Interviewer: How does an antibody grip a surface that mixes positively charged side chains with exposed aromatic rings? The target is the archaeal signal recognition particle 19 kDa protein.

Target sequence: MIPKSEGKVVVWPVYFDSRLPRSLGRKVPKSLAVENPRADEIAEVARELGLEPEIVRGKHYPSVWWEEYGGYVLVKKVAGKYQLLKLIAEKLVEKRRRSRE

Starting antibody Fv, numbered sequentially along each chain: VH: QVQLQQSGAELVRPGTSVKVSCKASGYTFTFFNIQWIKQRPGQGLEWIGVIKLLDDDSDYNANFKGKATLTADKSSSIVYMQLSSLTSDDSAVYFCARISPASPWSFGYWGQGTTLTVSS VL: DVVMTQTPLSLPVSLGDQASISCSSSQSLLNSDGDNILHWYLQKPGQSPKLLIYKASNRDSGVPDRFSGSGSGTYFTLKISRVEAEDLGVYFCSQSLEDPFTFGGGTKLEIK

Predicted complex (target, then binder):
């Protein structure tokens, strides 16, 4: 929970998890989600987007604390939170699709 | 120990609004989402929506958009549900509920319920 | 919305009988991890629902072993091997895999 005045946004991997309903933490539509997202993947995507990511390890999203995602990612606040999540999600889906090919 | 303590029964007139509360204790308030469920006599259970306290966000069943509004006072660990433009169809028992880490995906904790009666 | 259908609506029993309640869903409740995201609750008169079984077959803490859940995909069963007076009430199945969360219509377990 980093204050917005510090210029960072908290990005939890659960926001992108297609296995979960929005009520348990997913924030993007299933079409922009992937199965079992990892904090490391999100950080890689954020880095490619120039968002200066920082992983905070050993943390669990409380509503689904039984899920292990590898922590959460702090990213530079260059836009509104949902716009940032959408950018990250689109890149993550693209990355996952290429890995399957 | 986790407790969800709801406000008492309400008797209100049609066309008004009511605000019911759910006070949480025994855990870190912002760490778990609070769900709301409606039960009309003989009509089973209907999910109203969720307030996601860690994210300052709410999601609603389409059937309750415009009817229910979920808010919270984090300093007192209370979630509120406001119901607007009340009609007899809103007469029901309303529950707040939370997931339990020991029973993933399910509601392991429930408030005692708040009975709302809308009567002219 | 995922539609949950319970049968029967009413289940009269004698104490000591076995009881069986069915729940079906309009779509599969099997998630990508192989778990069935289907739960059973008991509501006694004047009380809030109480969790009995989560993820189809797992008993919640403190629930007697005479309760068992089974099933997968779209069809699920709750069985009570020997009904006791404390088991009477209304049973609901519920899914939490998809928004909005939905409940079955309930099954009233009552004395003949």

Designer: It has to accommodate both charge and nonpolar surface. All structures and binding effects here are predictions, with no binder made or tested. Antibody residues are marked heavy or light, and the rest are the target's. Each mutant is compared with the parent sequence, the best so far.

Interviewer: What happens with leucine in place of heavy Ile99 and glycine in place of light Asp99?

Designer: The mutant is far inferior by the score, with no reliable pose. In the parent, heavy Ile99 rests against Leu24 and Trp66, while light Asp99 hydrogen-bonds to Arg22 and Ser23 and pairs with Arg26. Glycine cannot supply that network, but either swap could be responsible.

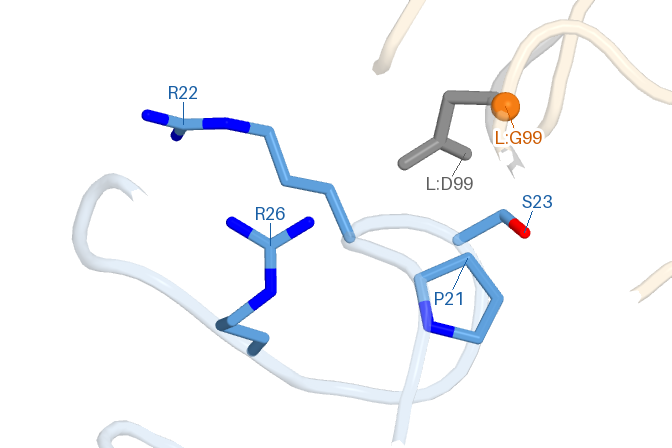
Glycine in place of light Asp99 near Arg22, Ser23 and Arg26, with the old side chain gray, the new orange and the target blue. These views use one predicted model apiece and draw its polar contacts as dashes; the text follows the consensus of the predictions, so the two can differ.

Interviewer: And phenylalanine in place of heavy Lys52?

Designer: It is predicted to bind much more tightly and becomes the parent. Lysine hydrogen-bonds to the Arg22 backbone but sits near the positive Lys27. Phenylalanine packs against Ser23 and Gly25, probably gaining from both the fit and the relief of repulsion.

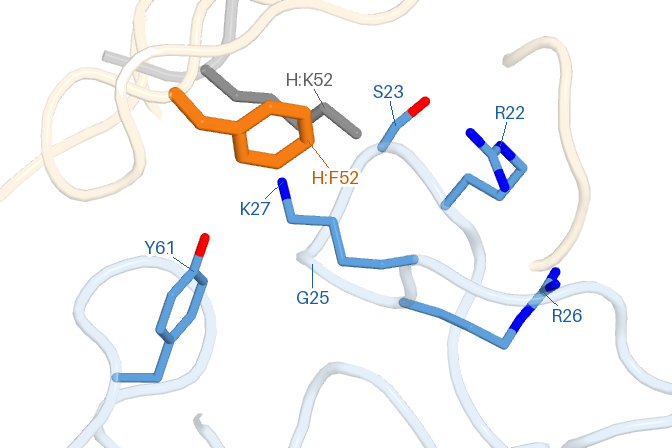
Phenylalanine in place of heavy Lys52, near Ser23, Gly25 and Lys27.

Interviewer: Phenylalanine in place of heavy Trp105, with leucine in place of light Phe101?

Designer: That underperforms in silico. Tryptophan spans Leu20, Pro21, Leu24 and Trp66, and the smaller ring loses Pro21. Light Leu101 also lets go of Leu24, so thinner nonpolar coverage may be the cost.

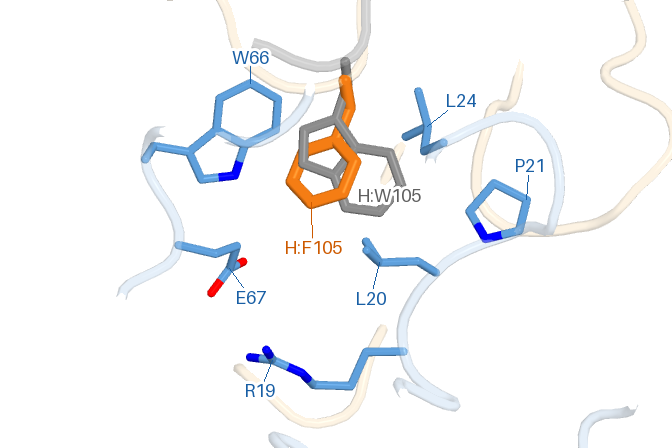
Phenylalanine in place of heavy Trp105, near Leu20, Pro21, Leu24 and Trp66.

Interviewer: What about glycine in place of heavy Asn33 and valine in place of heavy Pro104?

Designer: Together they are predicted to be strongly deleterious, and no pose is trustworthy. In the parent, the asparagine only grazes the target and the proline lies against Trp66. Both swaps could loosen their loops, though that is inference.

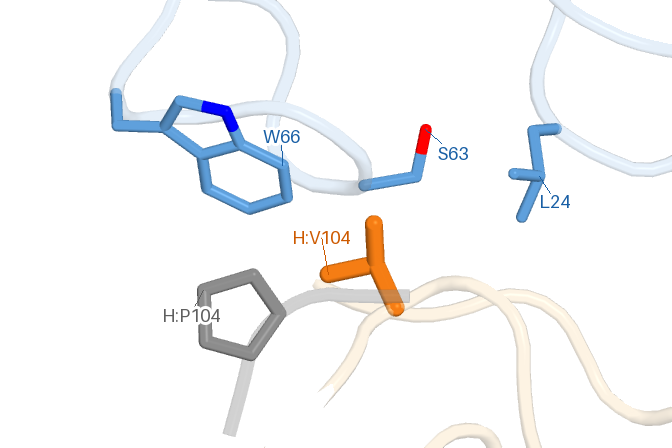
Valine in place of heavy Pro104, near Trp66.

Interviewer: Phenylalanine in place of heavy Val50, and glutamine in place of heavy Asp57?

Designer: These are predicted to destabilize the complex greatly. Glutamine still touches Lys27 but cannot keep aspartate's salt bridge. The new ring adds Arg22 to valine's Ser23 contact, while heavy Trp47 and heavy Phe52 lose Ser23, which suggests crowding.

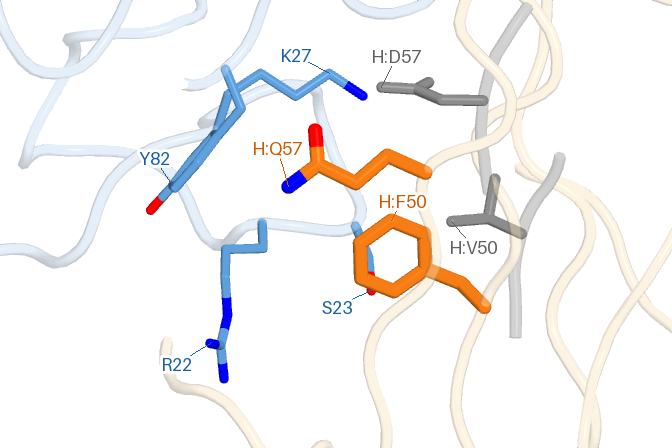
Phenylalanine in place of heavy Val50 and glutamine in place of heavy Asp57, near Arg22, Ser23 and Lys27.

Interviewer: Suppose phenylalanine in place of heavy Trp105 comes with glutamine in place of light Ser32.

Designer: Weaker binding is predicted. Glutamine keeps Arg19 and reaches Glu35, but the ring again misses Pro21, and heavy Pro101 loses Trp65. Both mutants lacking the tryptophan fall behind, which points to its value without isolating it.

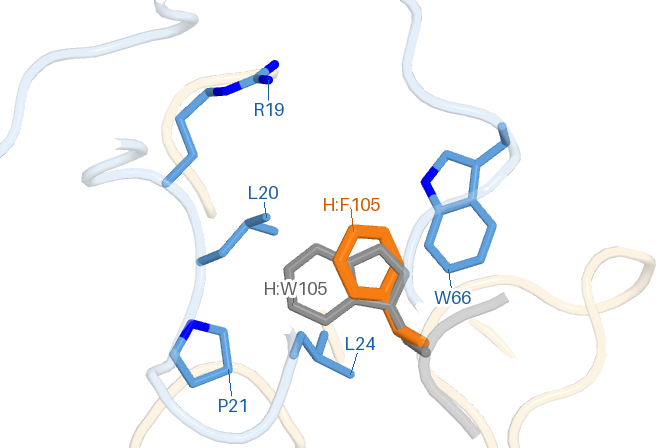
Phenylalanine in place of heavy Trp105, near Pro21, Leu24 and Trp66.

Interviewer: Histidine in place of light Asn31?

Designer: The swap is predicted to be neutral and is not kept. Asparagine has no stable contact, whereas histidine hydrogen-bonds to the Arg19 backbone. That gain may be offset as light Ser32 leaves Arg19 and heavy Phe32 leaves Pro62.

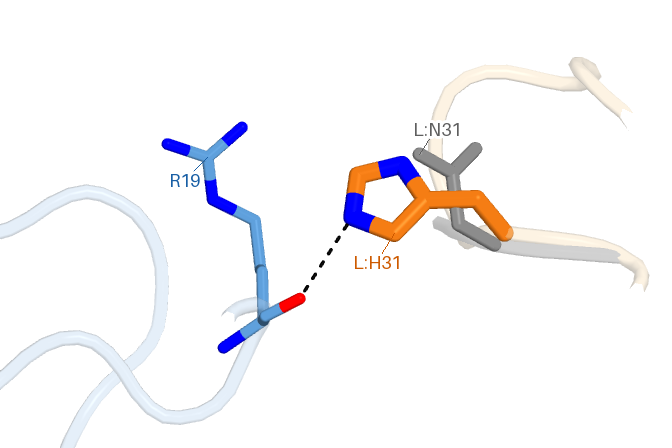
Histidine in place of light Asn31, beside Arg19.

Interviewer: And that histidine together with tyrosine in place of heavy Gln35?

Designer: The pair outperforms in silico, and both swaps enter the parent. Glutamine scarcely reaches Ser23, but tyrosine packs against it and hydrogen-bonds to its backbone. Histidine now packs against Arg19 as well as bonding to it. Since histidine alone is neutral, the tyrosine probably drives the gain, perhaps with its help.

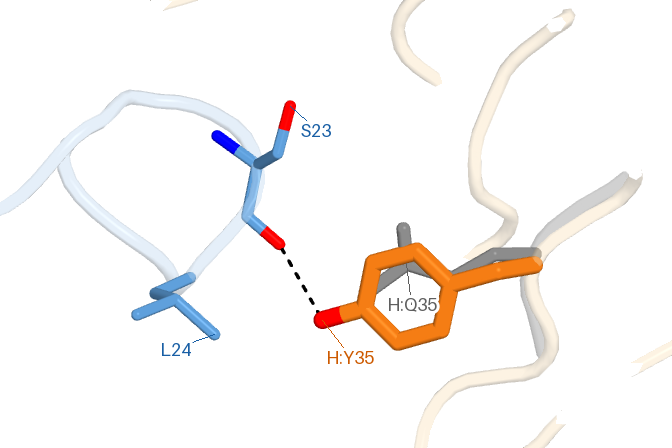
Tyrosine in place of heavy Gln35, near Ser23 and Leu24.

Interviewer: Phenylalanine in place of heavy Leu54, with aspartate in place of light His31?

Designer: By the score, that is much inferior. Leucine nestles against Trp12, Tyr61 and Pro62, whereas phenylalanine trades Tyr61 for Ile2. Aspartate loses histidine's hold on Arg19, despite its complementary charge. Either loss could matter.

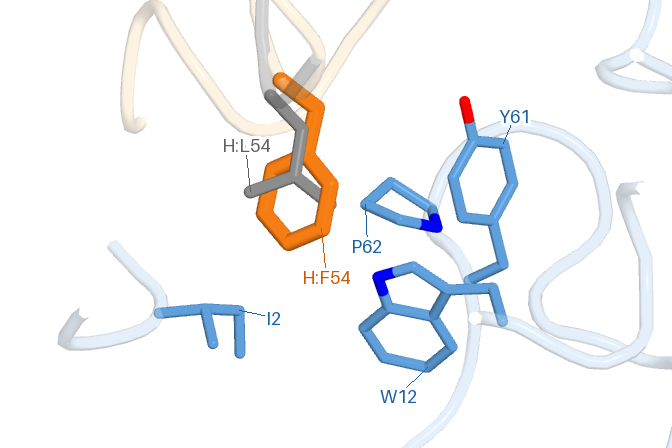
Phenylalanine in place of heavy Leu54, near Ile2, Trp12, Tyr61 and Pro62.

Interviewer: Tryptophan in place of heavy Phe31, and arginine in place of heavy Leu54?

Designer: The combination is predicted to be deleterious. Tryptophan only brushes Pro62, where phenylalanine packs properly. Arginine touches Ile2 and Pro62 but abandons Trp12 and Tyr61, plausibly because a charged tip suits that patch poorly.

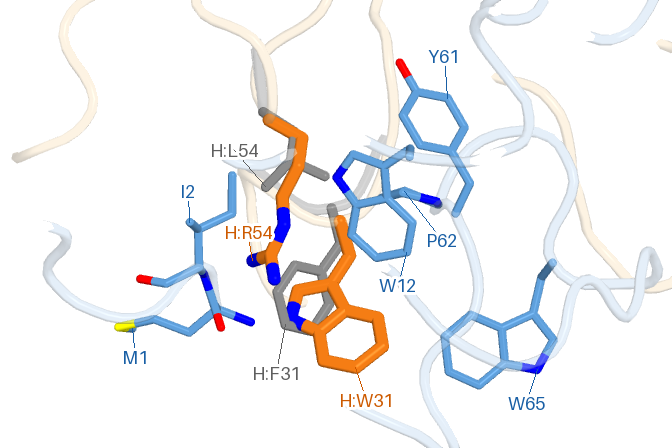
Arginine in place of heavy Leu54 and tryptophan in place of heavy Phe31, near Trp12, Tyr61 and Pro62.

Interviewer: What of aspartate in place of both heavy Phe32 and light Phe101?

Designer: This mutant is superior by the score and becomes the parent. The contacts do not readily explain it. Heavy Asp32 loses an already faint touch on Pro62 and Ser63, and light Asp101 gives up packing on Pro21 and Leu24 and just skims Ser23. Heavy Asp59 does gain packing against Arg22, and extra negative charge may suit this basic surface.

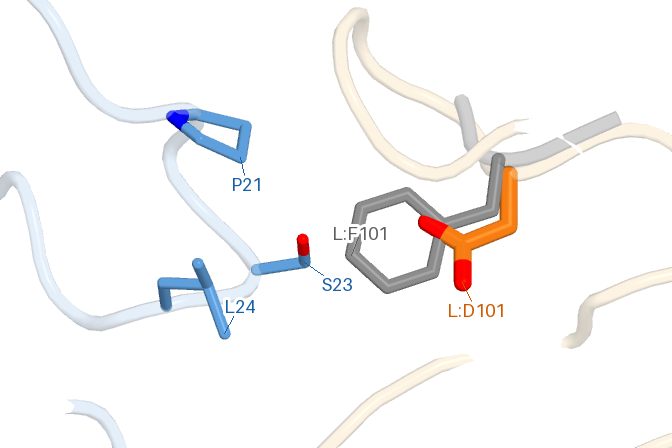
Aspartate in place of light Phe101, near Pro21, Ser23 and Leu24.

Interviewer: Methionine in place of heavy Asp55?

Designer: Predicted binding is far weaker. Aspartate hydrogen-bonds to Tyr15 and Tyr61 and forms a salt bridge with Lys27. Methionine reaches Lys81 and Leu85 but makes none of those bonds, and packing apparently cannot replace them.

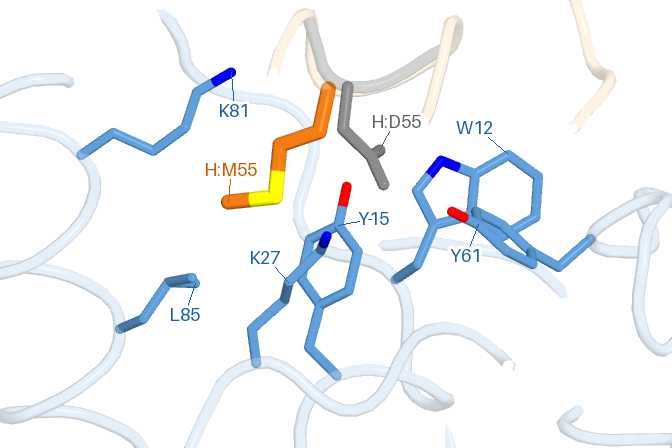
Methionine in place of heavy Asp55, near Tyr15, Lys27, Tyr61 and Lys81.

Interviewer: Arginine in place of heavy Phe52?

Designer: It underperforms badly in silico. Packing on Ser23 and Gly25 gives way to a hydrogen bond with the Arg22 backbone and a positive charge beside Lys27. This mirrors the original lysine and strengthens the case for repulsion.

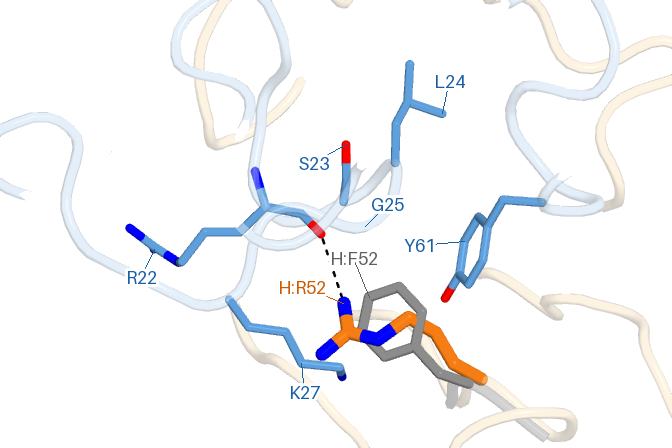
Arginine in place of heavy Phe52, near Arg22, Gly25 and Lys27.

Interviewer: And that arginine with phenylalanine in place of heavy Asp32?

Designer: A large destabilization is predicted, with no dependable pose to inspect. The arginine is very costly by itself, so this says little about heavy position 32, where aspartate has no lasting contact.

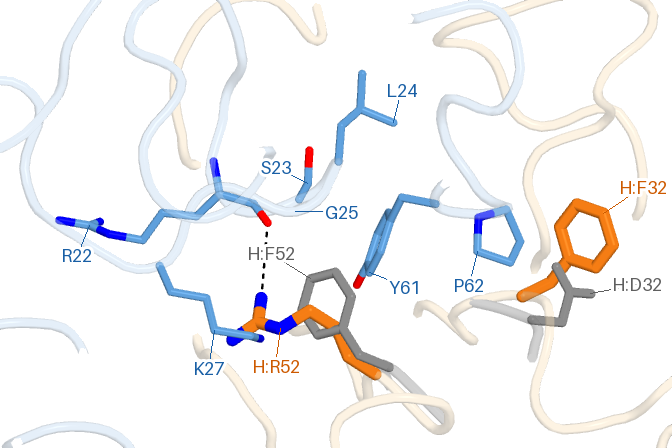
Arginine in place of heavy Phe52 and phenylalanine in place of heavy Asp32, near Gly25, Lys27 and Pro62.

Interviewer: Arginine in place of light Asp33?

Designer: The score is essentially unchanged, so the parent stays. By now the aspartate has no persistent contact. Arginine forms a salt bridge with Glu67 but approaches Arg19, and the attraction and repulsion may cancel.

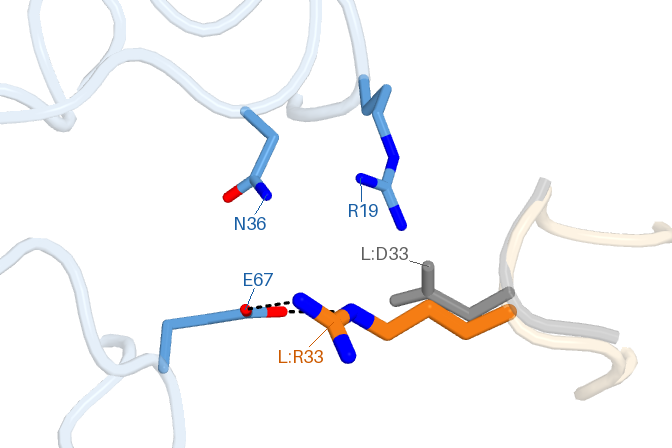
Arginine in place of light Asp33, near Arg19 and Glu67.

Interviewer: Isoleucine in place of heavy Leu54?

Designer: The predicted effect is neutral, and leucine remains. Both isomers pack against Trp12, Tyr61 and Pro62, so the patch seems to tolerate either branching pattern.

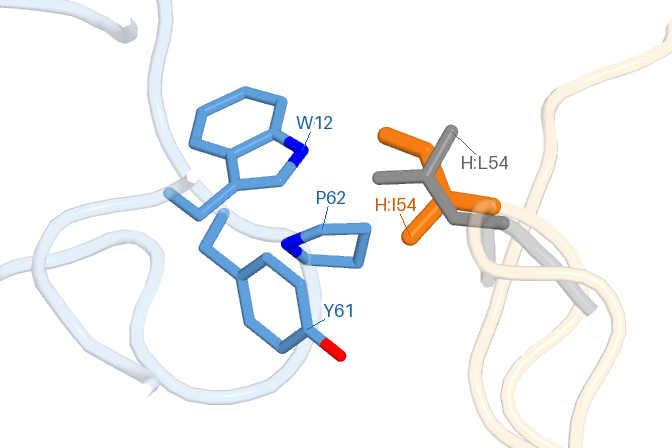
Isoleucine in place of heavy Leu54, near Trp12, Tyr61 and Pro62.

Interviewer: Tyrosine in place of heavy Phe52, with isoleucine in place of heavy Pro104?

Designer: The mutant is predicted to bind much more weakly, and its pose is uncertain. The swaps alter the residues that meet Ser23, Gly25 and Trp66 in the parent. Both mutants replacing this proline lack a convincing pose, but the added hydroxyl could also be responsible.

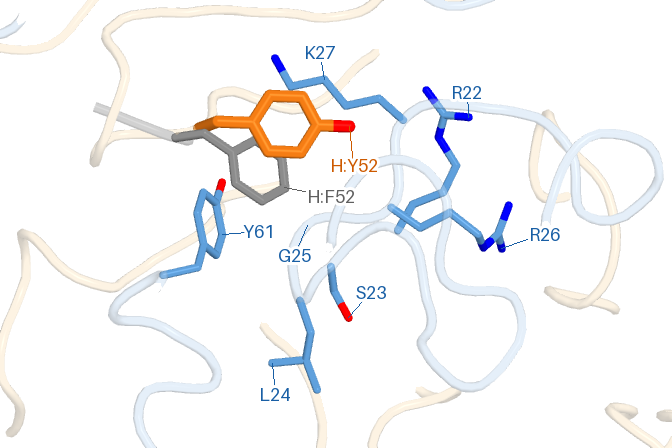
Tyrosine in place of heavy Phe52, near Ser23, Gly25 and Lys27.

Interviewer: Which design comes out best overall?

Designer: The one carrying heavy Asp32, Tyr35 and Phe52 with light His31 and Asp101. It is far superior to the start by the score, and its interface is confidently modelled.

Final sequence: VH: QVQLQQSGAELVRPGTSVKVSCKASGYTFTFDNIYWIKQRPGQGLEWIGVIFLLDDDSDYNANFKGKATLTADKSSSIVYMQLSSLTSDDSAVYFCARISPASPWSFGYWGQGTTLTVSS VL: DVVMTQTPLSLPVSLGDQASISCSSSQSLLHSDGDNILHWYLQKPGQSPKLLIYKASNRDSGVPDRFSGSGSGTYFTLKISRVEAEDLGVYFCSQSLEDPDTFGGGTKLEIK

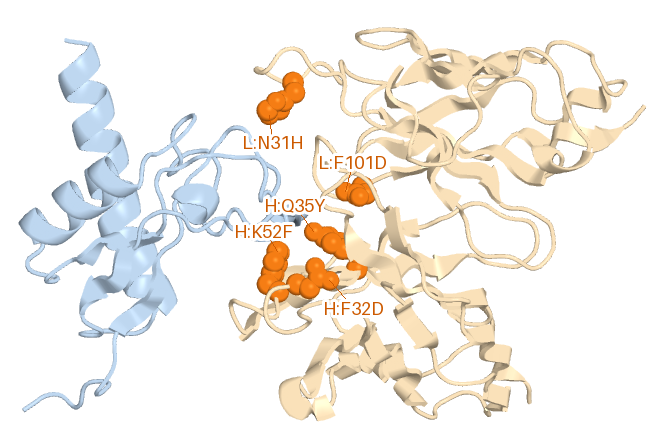
The final complex, with the target pale blue, the binder pale orange and side chains that differ from the start as orange spheres.

Interviewer: So what does this target want from a binder?

Designer: The predictions favor carboxylates facing its basic residues. The clearest is heavy Asp55, which meets Lys27, Tyr15 and Tyr61. Heavy Asp57 also pairs with Lys27, heavy Asp59 with Arg22, light Asp99 with Arg26 and light Glu98 with Lys30.

They favor aromatics around Ser23, namely heavy Phe52 and the hydrogen-bonding heavy Tyr35, and leucine or isoleucine at heavy 54 against Trp12, Tyr61 and Pro62. Paired swaps suggest keeping heavy Trp105 across Leu20, Pro21, Leu24 and Trp66, and heavy Pro104 against Trp66.

They argue against positive charge at heavy 52, trading the polar bonds at heavy 55 for packing and, less certainly, extra bulk at heavy 50 or 54.